# Designing a minibinder against a fungal BolA-like protein

An arginine sits on one helix of the BolA-like protein from Ascomycota, close to a leucine and a histidine. Together with nearby loops and a strand, this helix forms the site addressed by an 84-residue minibinder.

Target sequence, which may be one domain of the protein: MSARTDTEAAQVQAASGVTIEGLRKKLEEQLDATYVEIEDMSGGCGQMFQAIIVSPQFAKKTTLARHRLVNGILKEEIAAIHAWTPKCHTPEEWEKKKPQA

Starting binder: SIIRNKAKKLLKLLIKYFRKNRSKIKFVHHQDLKILVKDFKRYERKGASDKKYAMLYNLIKDVGLEVSEAHPDLKIKVEKFLNQ

Computed backbone of the complex, before any changes:
Amino acid sequence: MSARTDTEAAQVQAASGVTIEGLRKKLEEQLDATYVEIEDMSGGCGQMFQAIIVSPQFAKKTTLARHRLVNGILKEEIAAIHAWTPKCHTPEEWEKKKPQA
Amino acid sequence: SIIRNKAKKLLKLLIKYFRKNRSKIKFVHHQDLKILVKDFKRYERKGASDKKYAMLYNLIKDVGLEVSEAHPDLKIKVEKFLNQ
Repeated sequence: MSARTDTEAAQVQAASGVTIEGLRKKLEEQLDATYVEIEDMSGGCGQMFQAIIVSPQFAKKTTLARHRLVNGILKEEIAAIHAWTPKCHTPEEWEKKKPQA
Repeated sequence: SIIRNKAKKLLKLLIKYFRKNRSKIKFVHHQDLKILVKDFKRYERKGASDKKYAMLYNLIKDVGLEVSEAHPDLKIKVEKFLNQ
């Protein structure tokens, strides 16, 4: 029982070594992200992530500048996975754009 | 590759529009396009994985959509491309 569970957890993490928790923590710490939502699009293999990232540090930056900031912080993680697709908003933009749902 | 060709085509669409509408487009967006063109040319020259082309394509798409917020004619062109 425990050996199977440990093996499955290790296989999932070992697929890339990148986890949602790890990504969220780094974004919160290095980008002052106030909201982070990350989805593993690879069926739990940790190889393809979509993200919504809200940070005041995105203020007065174009979309490209925001992506470059995020990708610089996550350079090693992105190198270890197949796909990374972030959407980057300021808190002000997020308040206007997403509360509708 | 398919994703490389998609990235190339969308980038060319933006280059053409920016050239024809130079004075209507903010300076920071011209700077962003220059970065995308430089990166695409580097990938072509040195070779790049489909992963790198896919990430670049997503950047080109997001820049195109961002600029489209102030340019309805561009929005039509970009959305038409994305729906192919």

The binder meets the site with its second and third helices. Every structure and outcome here is computed, with effects on binding inferred from models of the complex rather than measured. Each round alters the best design so far, called the current lead, and substitutions are always in the binder.

## Round 1: Phe27 to Lys

Phe27, on helix 2, has no lasting contact with the target. With lysine there, the design ranks better and becomes the current lead. Lys27 makes no steady contact either, so the interface does not explain the gain.

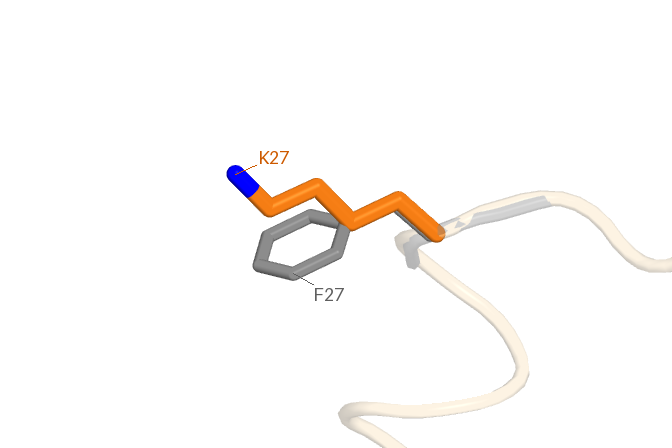
Phe27 to Lys, with the old side chain gray and the new one orange; target residues, blue in these close-ups, are too distant to appear. Only one of the repeated predictions is pictured each time, with dashes for its possible hydrogen bonds; the text follows the consensus of the predictions, so the two can differ.

## Round 2: Glu66 to Gln

Glu66, on helix 3, rests against target Thr62 and Thr63 and hydrogen-bonds to the backbone and side chain of Thr63. Predicted affinity is lower with glutamine, and the lead stands. Gln66 keeps the bonds but loses touch with Thr62. That contact, or the negative charge, may be what matters.

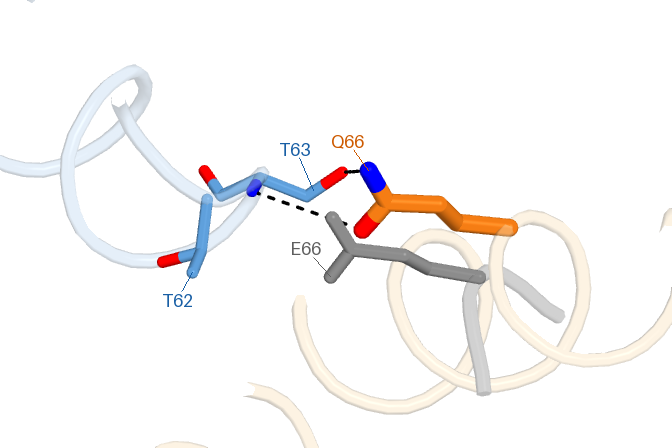
Glu66 to Gln beside target Thr62 and Thr63.

## Round 3: Asp32 to Glu and Lys51 to Glu

Asp32, on helix 2, hydrogen-bonds to target Thr62 and touches Leu64. Lys51, on helix 3, bonds to the target backbone at Ile78, Ala79 and Ile81 and lies against Ile78 and His82. The pair ranks far worse and is discarded. No reliable complex emerges. Glutamate cannot replace lysine as a donor to backbone carbonyls, but the longer acid at position 32 could also be responsible.

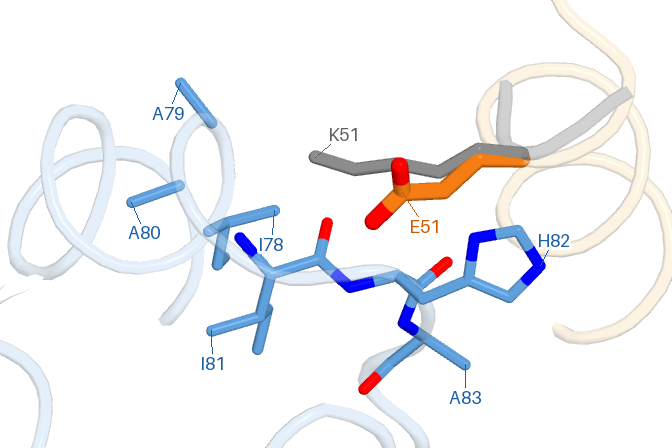
Lys51 to Glu, overlaid on the earlier pose beside target Ile78 through Ala83.

## Round 4: Leu59 to Glu

Leu59, on helix 3, lies against target Leu64 and His67. The substitution is predicted to be strongly beneficial and is carried forward. Glu59 retains these neighbors and adds a salt bridge to target Arg68, although binder Glu66 loses its bond to the Thr63 side chain. Glutamate probably suits the spot because its methylene groups provide packing while its carboxylate complements the arginine.

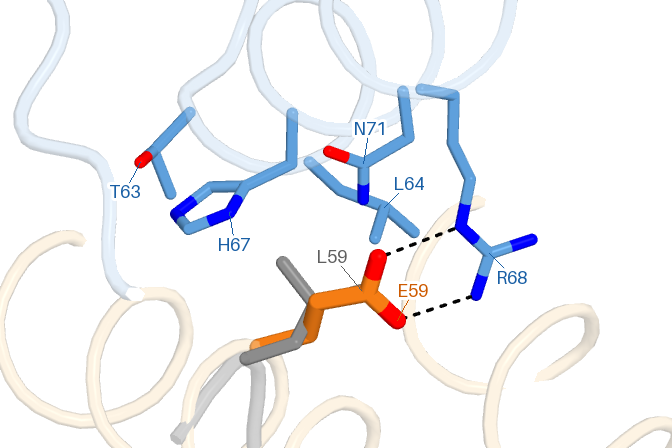
Leu59 to Glu among target Thr63, Leu64, His67, Arg68 and Asn71.

## Round 5: Leu65 to Lys

Leu65, on helix 3, does not engage the target. The lysine variant ranks worse and is set aside. Lys65 also stays clear, but binder Glu59 and Asp62 lose their contacts with target His67, while others shift around Thr63 and Leu64. The effect seems indirect, perhaps through altered packing of the binder's helices.

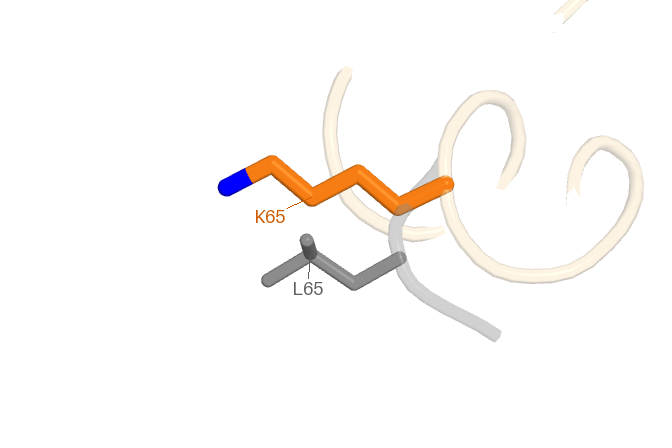
Leu65 to Lys, with no target residue near enough to draw.

## Round 6: Glu66 to Gln

In the lead that now carries Glu59, Glu66 touches target Thr62 and Thr63 and bonds to the Thr63 backbone. Glutamine again lowers predicted affinity, so glutamate stays. Gln66 adds a bond to the Thr63 side chain, and binder Val63 meets target Leu64, but the Thr62 contact disappears as before. An extra hydrogen bond apparently cannot make up for what glutamate supplies.

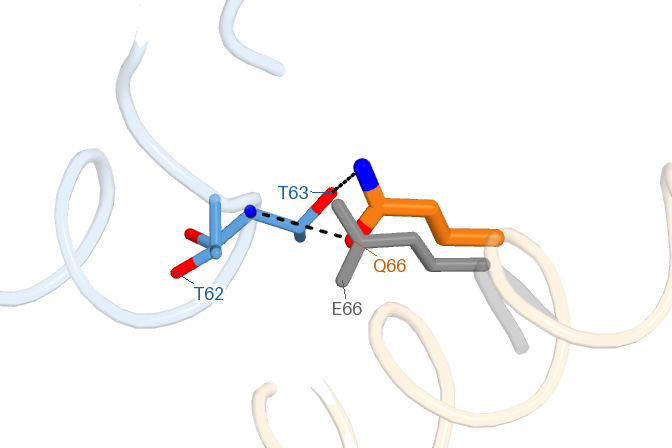
Glu66 to Gln next to target Thr62 and Thr63.

## Round 7: Asp62 to Glu

Asp62, on helix 3, hydrogen-bonds to target His67 and touches Thr63. Lengthening it is predicted to be deleterious, and the lead is unchanged. Glu62 reaches target Lys87 to form a salt bridge, but merely leans on His67, which also loses contact with binder Glu59. The shorter acid's bond to the histidine appears to be worth more than the new ion pair.

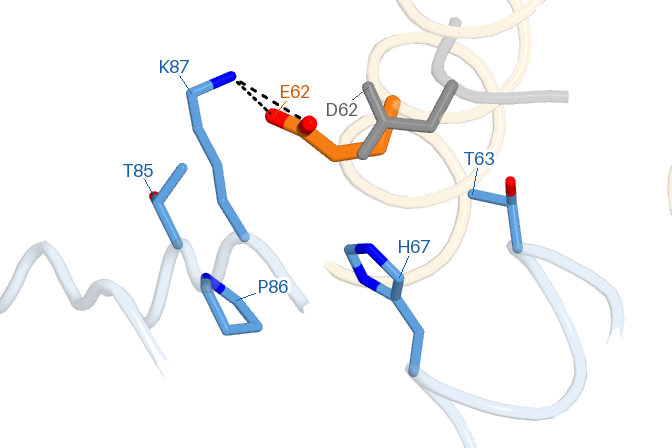
Asp62 to Glu with target Thr63, His67, Thr85, Pro86 and Lys87.

## Round 8: Lys51 to Leu

Lys51 bonds to the target backbone at Ile78, Ala79 and Ile81 and rests on His82. Predicted affinity is much lower with leucine, which is not kept. Leu51 touches only target Ala79, and contacts rearrange elsewhere, with binder Glu66 losing its bond to the Thr63 backbone. Lysine's ammonium group likely anchors this end of the interface among backbone carbonyls, which a hydrocarbon cannot do.

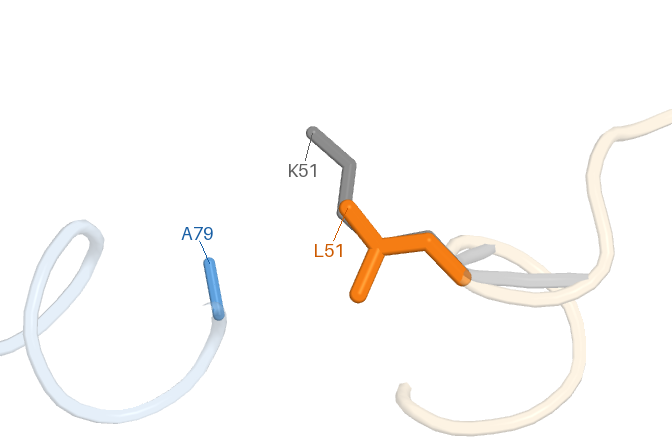
Lys51 to Leu near target Ala79, with the old binder overlaid on the new pose.

## Round 9: Glu59 to Arg

Glu59 lies across target Leu64 and His67 and pairs with Arg68. Reversing its charge ranks far worse, so Glu59 remains. The variant has no dependable binding pose. A likely cause is that a bulky cation both removes the salt bridge and repels Arg68.

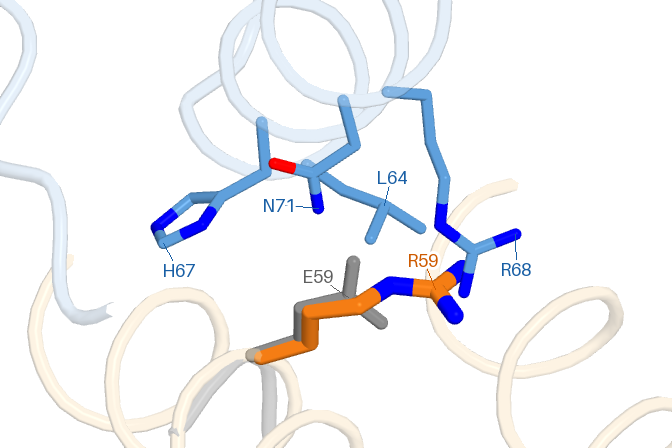
Glu59 to Arg, overlaid on the earlier pose with target Leu64, His67, Arg68 and Asn71.

## Round 10: Lys61 to Arg

Lys61, on helix 3, sits near the like charge of target Lys87. Though conservative, the substitution is predicted to be strongly deleterious and is dropped. Arg61 grazes target Trp84 and Thr85. Binder Asp32 gains backbone bonds, while Lys51 leaves target His82 and Glu66 loses its hold on Thr62 and the Thr63 backbone. The larger group may shift the binder, but its slight contacts hardly explain so large a loss.

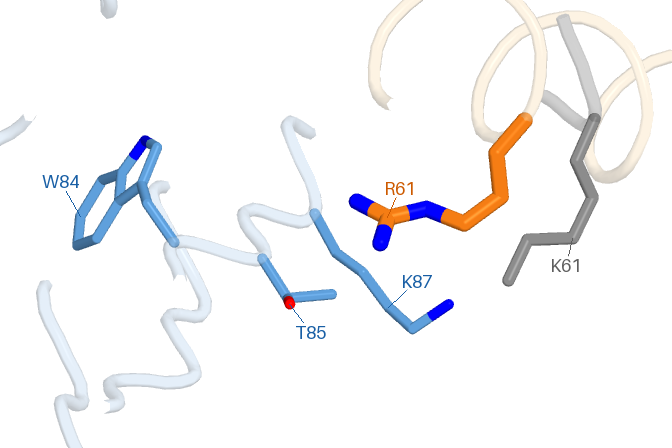
Lys61 to Arg near target Trp84, Thr85 and Lys87.

## Round 11: Asp39 to Leu

Asp39, on helix 2, forms a salt bridge with target Arg68. The leucine variant ranks far worse and does not replace the lead. Leu39 finds no stable partner. Binder Ile35 now touches Arg68, but Glu59 loses its own bridge to that arginine, and Asp62 its bond to target His67. Asp39 may therefore hold Arg68 in place for a wider polar network.

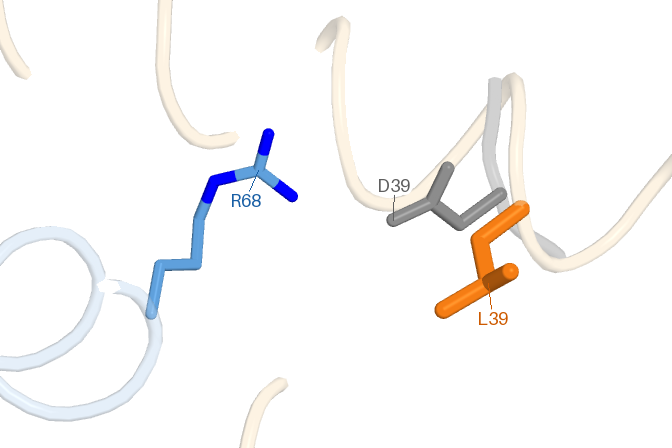
Asp39 to Leu opposite target Arg68.

## Round 12: Arg42 to Glu and Val63 to His

Arg42, on helix 2, has no regular target partner, and Val63, on helix 3, only brushes target Thr63 and Leu64. Together the substitutions raise predicted affinity, and both enter the current lead. Glu42 remains out of contact, His63 skims Thr63, and binder Glu66 recovers its bond to that threonine's side chain. A more negative binder might suit this basic site, but neither substitution can be credited alone.

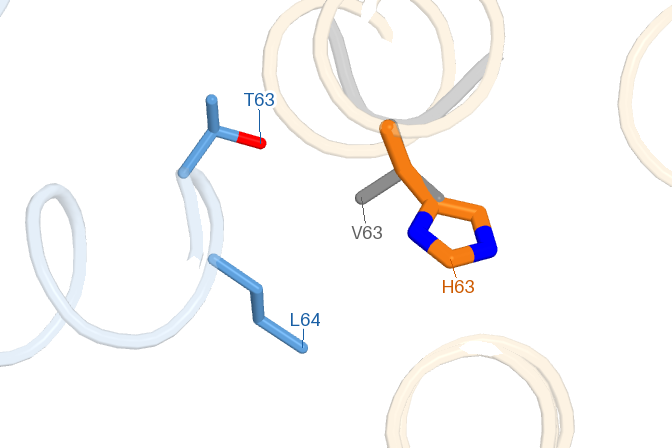
Val63 to His beside target Thr63 and Leu64.

## Round 13: Met55 to Lys

Met55, on helix 3, nestles against target Ile78. With lysine, predicted affinity falls sharply, so methionine is retained. The model no longer places the binder with confidence. Presumably a charged group is costly to bury against this nonpolar surface.

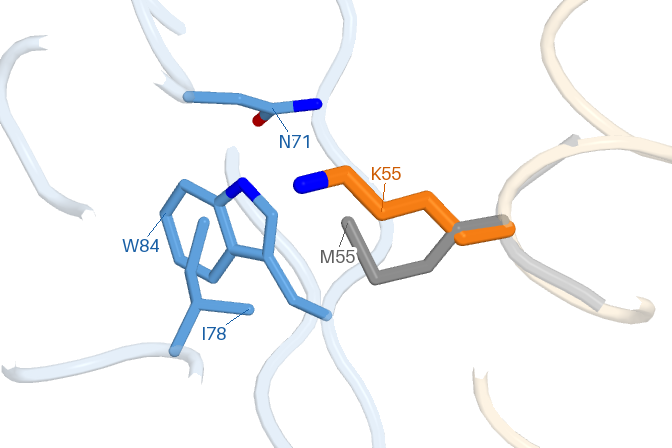
Met55 to Lys, overlaid on the earlier pose with target Asn71, Ile78 and Trp84.

## Round 14: Asn58 to Glu and Ala70 to Lys

On helix 3, Asn58 lightly touches target His67, Thr85 and Pro86, while Ala70 has no steady contact. The pair is predicted to be neutral and is not adopted. Glu58 settles against Thr85, and Lys70 stays free of the target. Either both matter little or their effects cancel.

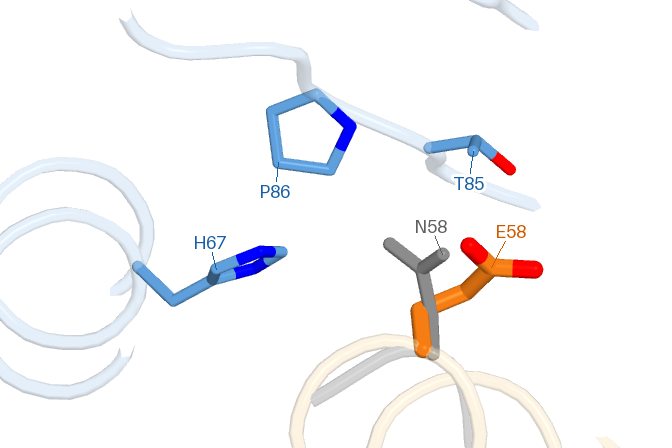
Asn58 to Glu near target His67, Thr85 and Pro86.

## Round 15: Glu44 to Asp and Asn58 to His

Glu44, on helix 2, lies outside the interface, and Asn58 sits at its edge by target His67, Thr85 and Pro86. This variant ranks about level with the lead, which stays. Asp44 gains no partner, whereas His58 contacts His67 and Thr85 and bonds to the Pro86 backbone. More contacts here do not evidently improve predicted affinity, though the paired substitution could mask an effect.

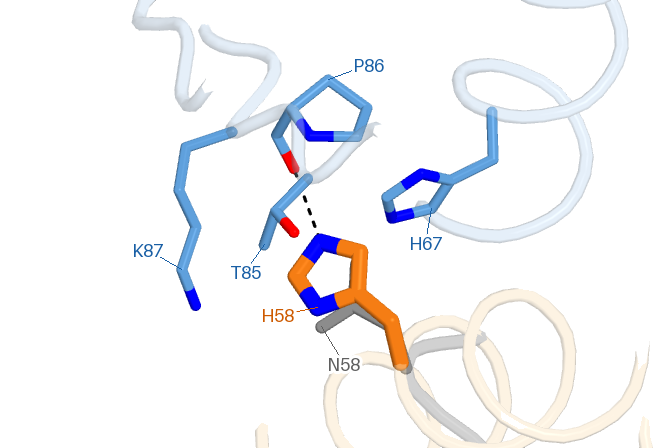
Asn58 to His with target His67, Thr85, Pro86 and Lys87.

## Round 16: Asp32 to Leu

Asp32 hydrogen-bonds to target Thr62 and fits against Thr62 and Leu64. Leucine is predicted to be highly deleterious and is rejected. No trustworthy pose results. Despite the nonpolar Leu64 nearby, the position seems to need a compact hydrogen-bond acceptor, which would also fit the outcome of round 3.

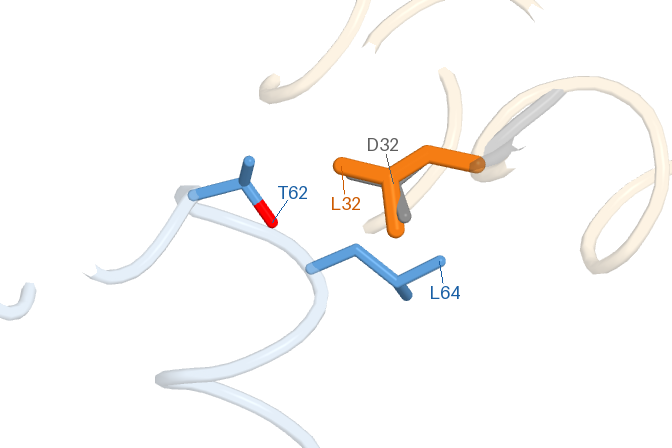
Asp32 to Leu, overlaid on the earlier pose with target Thr62 and Leu64.

## Round 17: Asp62 to Thr

Asp62 accepts a hydrogen bond from target His67. Threonine ranks far worse, leaving aspartate in place. The new side chain touches target Thr63 and His67 without forming that bond, and binder Lys51 slips off target His82. Since glutamate also loses the bond, both aspartate's reach and its charge probably count.

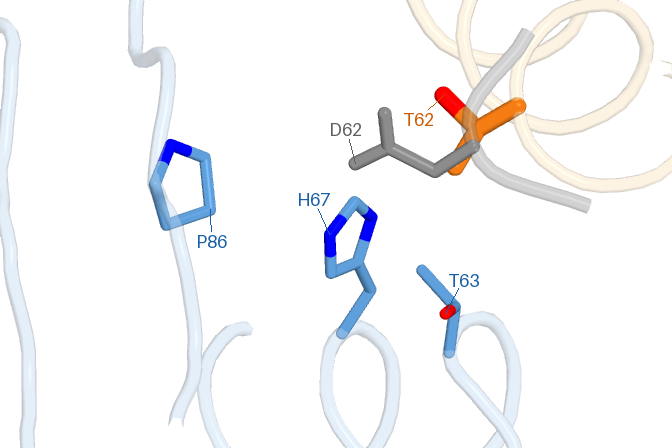
Asp62 to Thr among target Thr63, His67 and Pro86.

## Round 18: Glu59 to Ala

Glu59 covers target Leu64 and His67 and forms its salt bridge with Arg68. Trimming it to alanine lowers predicted affinity, and the lead holds. Ala59 scarcely reaches Leu64 and His67 and cannot pair with Arg68. The penalty is milder than with arginine, consistent with losing an attraction without adding a repulsion.

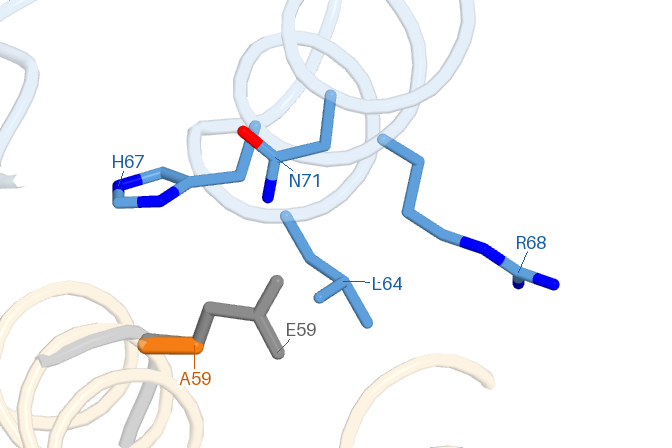
Glu59 to Ala facing target Leu64, His67, Arg68 and Asn71.

## What the target asks of a binder

The best design is the lead from round 12, carrying Phe27 to Lys, Arg42 to Glu, Leu59 to Glu and Val63 to His. It ranks far better than the start, and its interface is predicted with confidence.

Final binder: SIIRNKAKKLLKLLIKYFRKNRSKIKKVHHQDLKILVKDFKEYERKGASDKKYAMLYNEIKDHGLEVSEAHPDLKIKVEKFLNQ

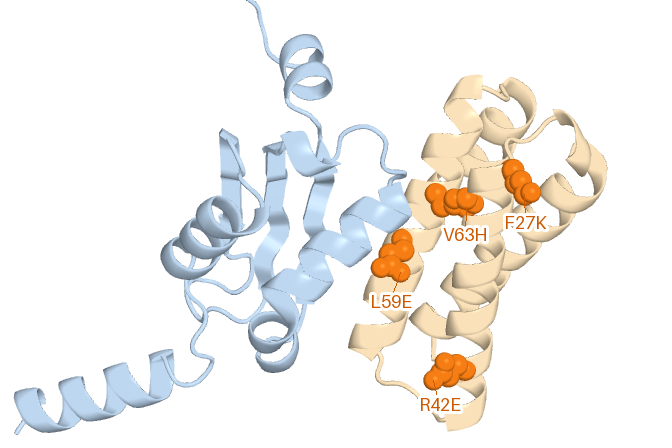
The final complex, with the target pale blue, the binder pale orange and the side chains that differ from the start as orange spheres.

The predictions favor carboxylates matched in length to their partners. Binder Asp39 and Glu59 pair with target Arg68, Asp62 bonds to target His67, and Asp32 and Glu66 hold target Thr62 and Thr63. At the other end, the models favor binder Lys51 for bonding to the target backbone at Ile78 and Ile81, with nonpolar Met55 against Ile78. Binder Val28 on target Thr62, and Ile35 and Leu36 on target Leu64, complete the packing, although their alternatives are untested. Binder position 58 appears tolerant.

The predictions argue against removing or reversing the interface charges, lengthening Asp62, putting lysine at binder position 55 or 65, or replacing Lys61 with arginine. Above all, they favor preserving the polar network around target His67 and Arg68 over adding contacts at its edge.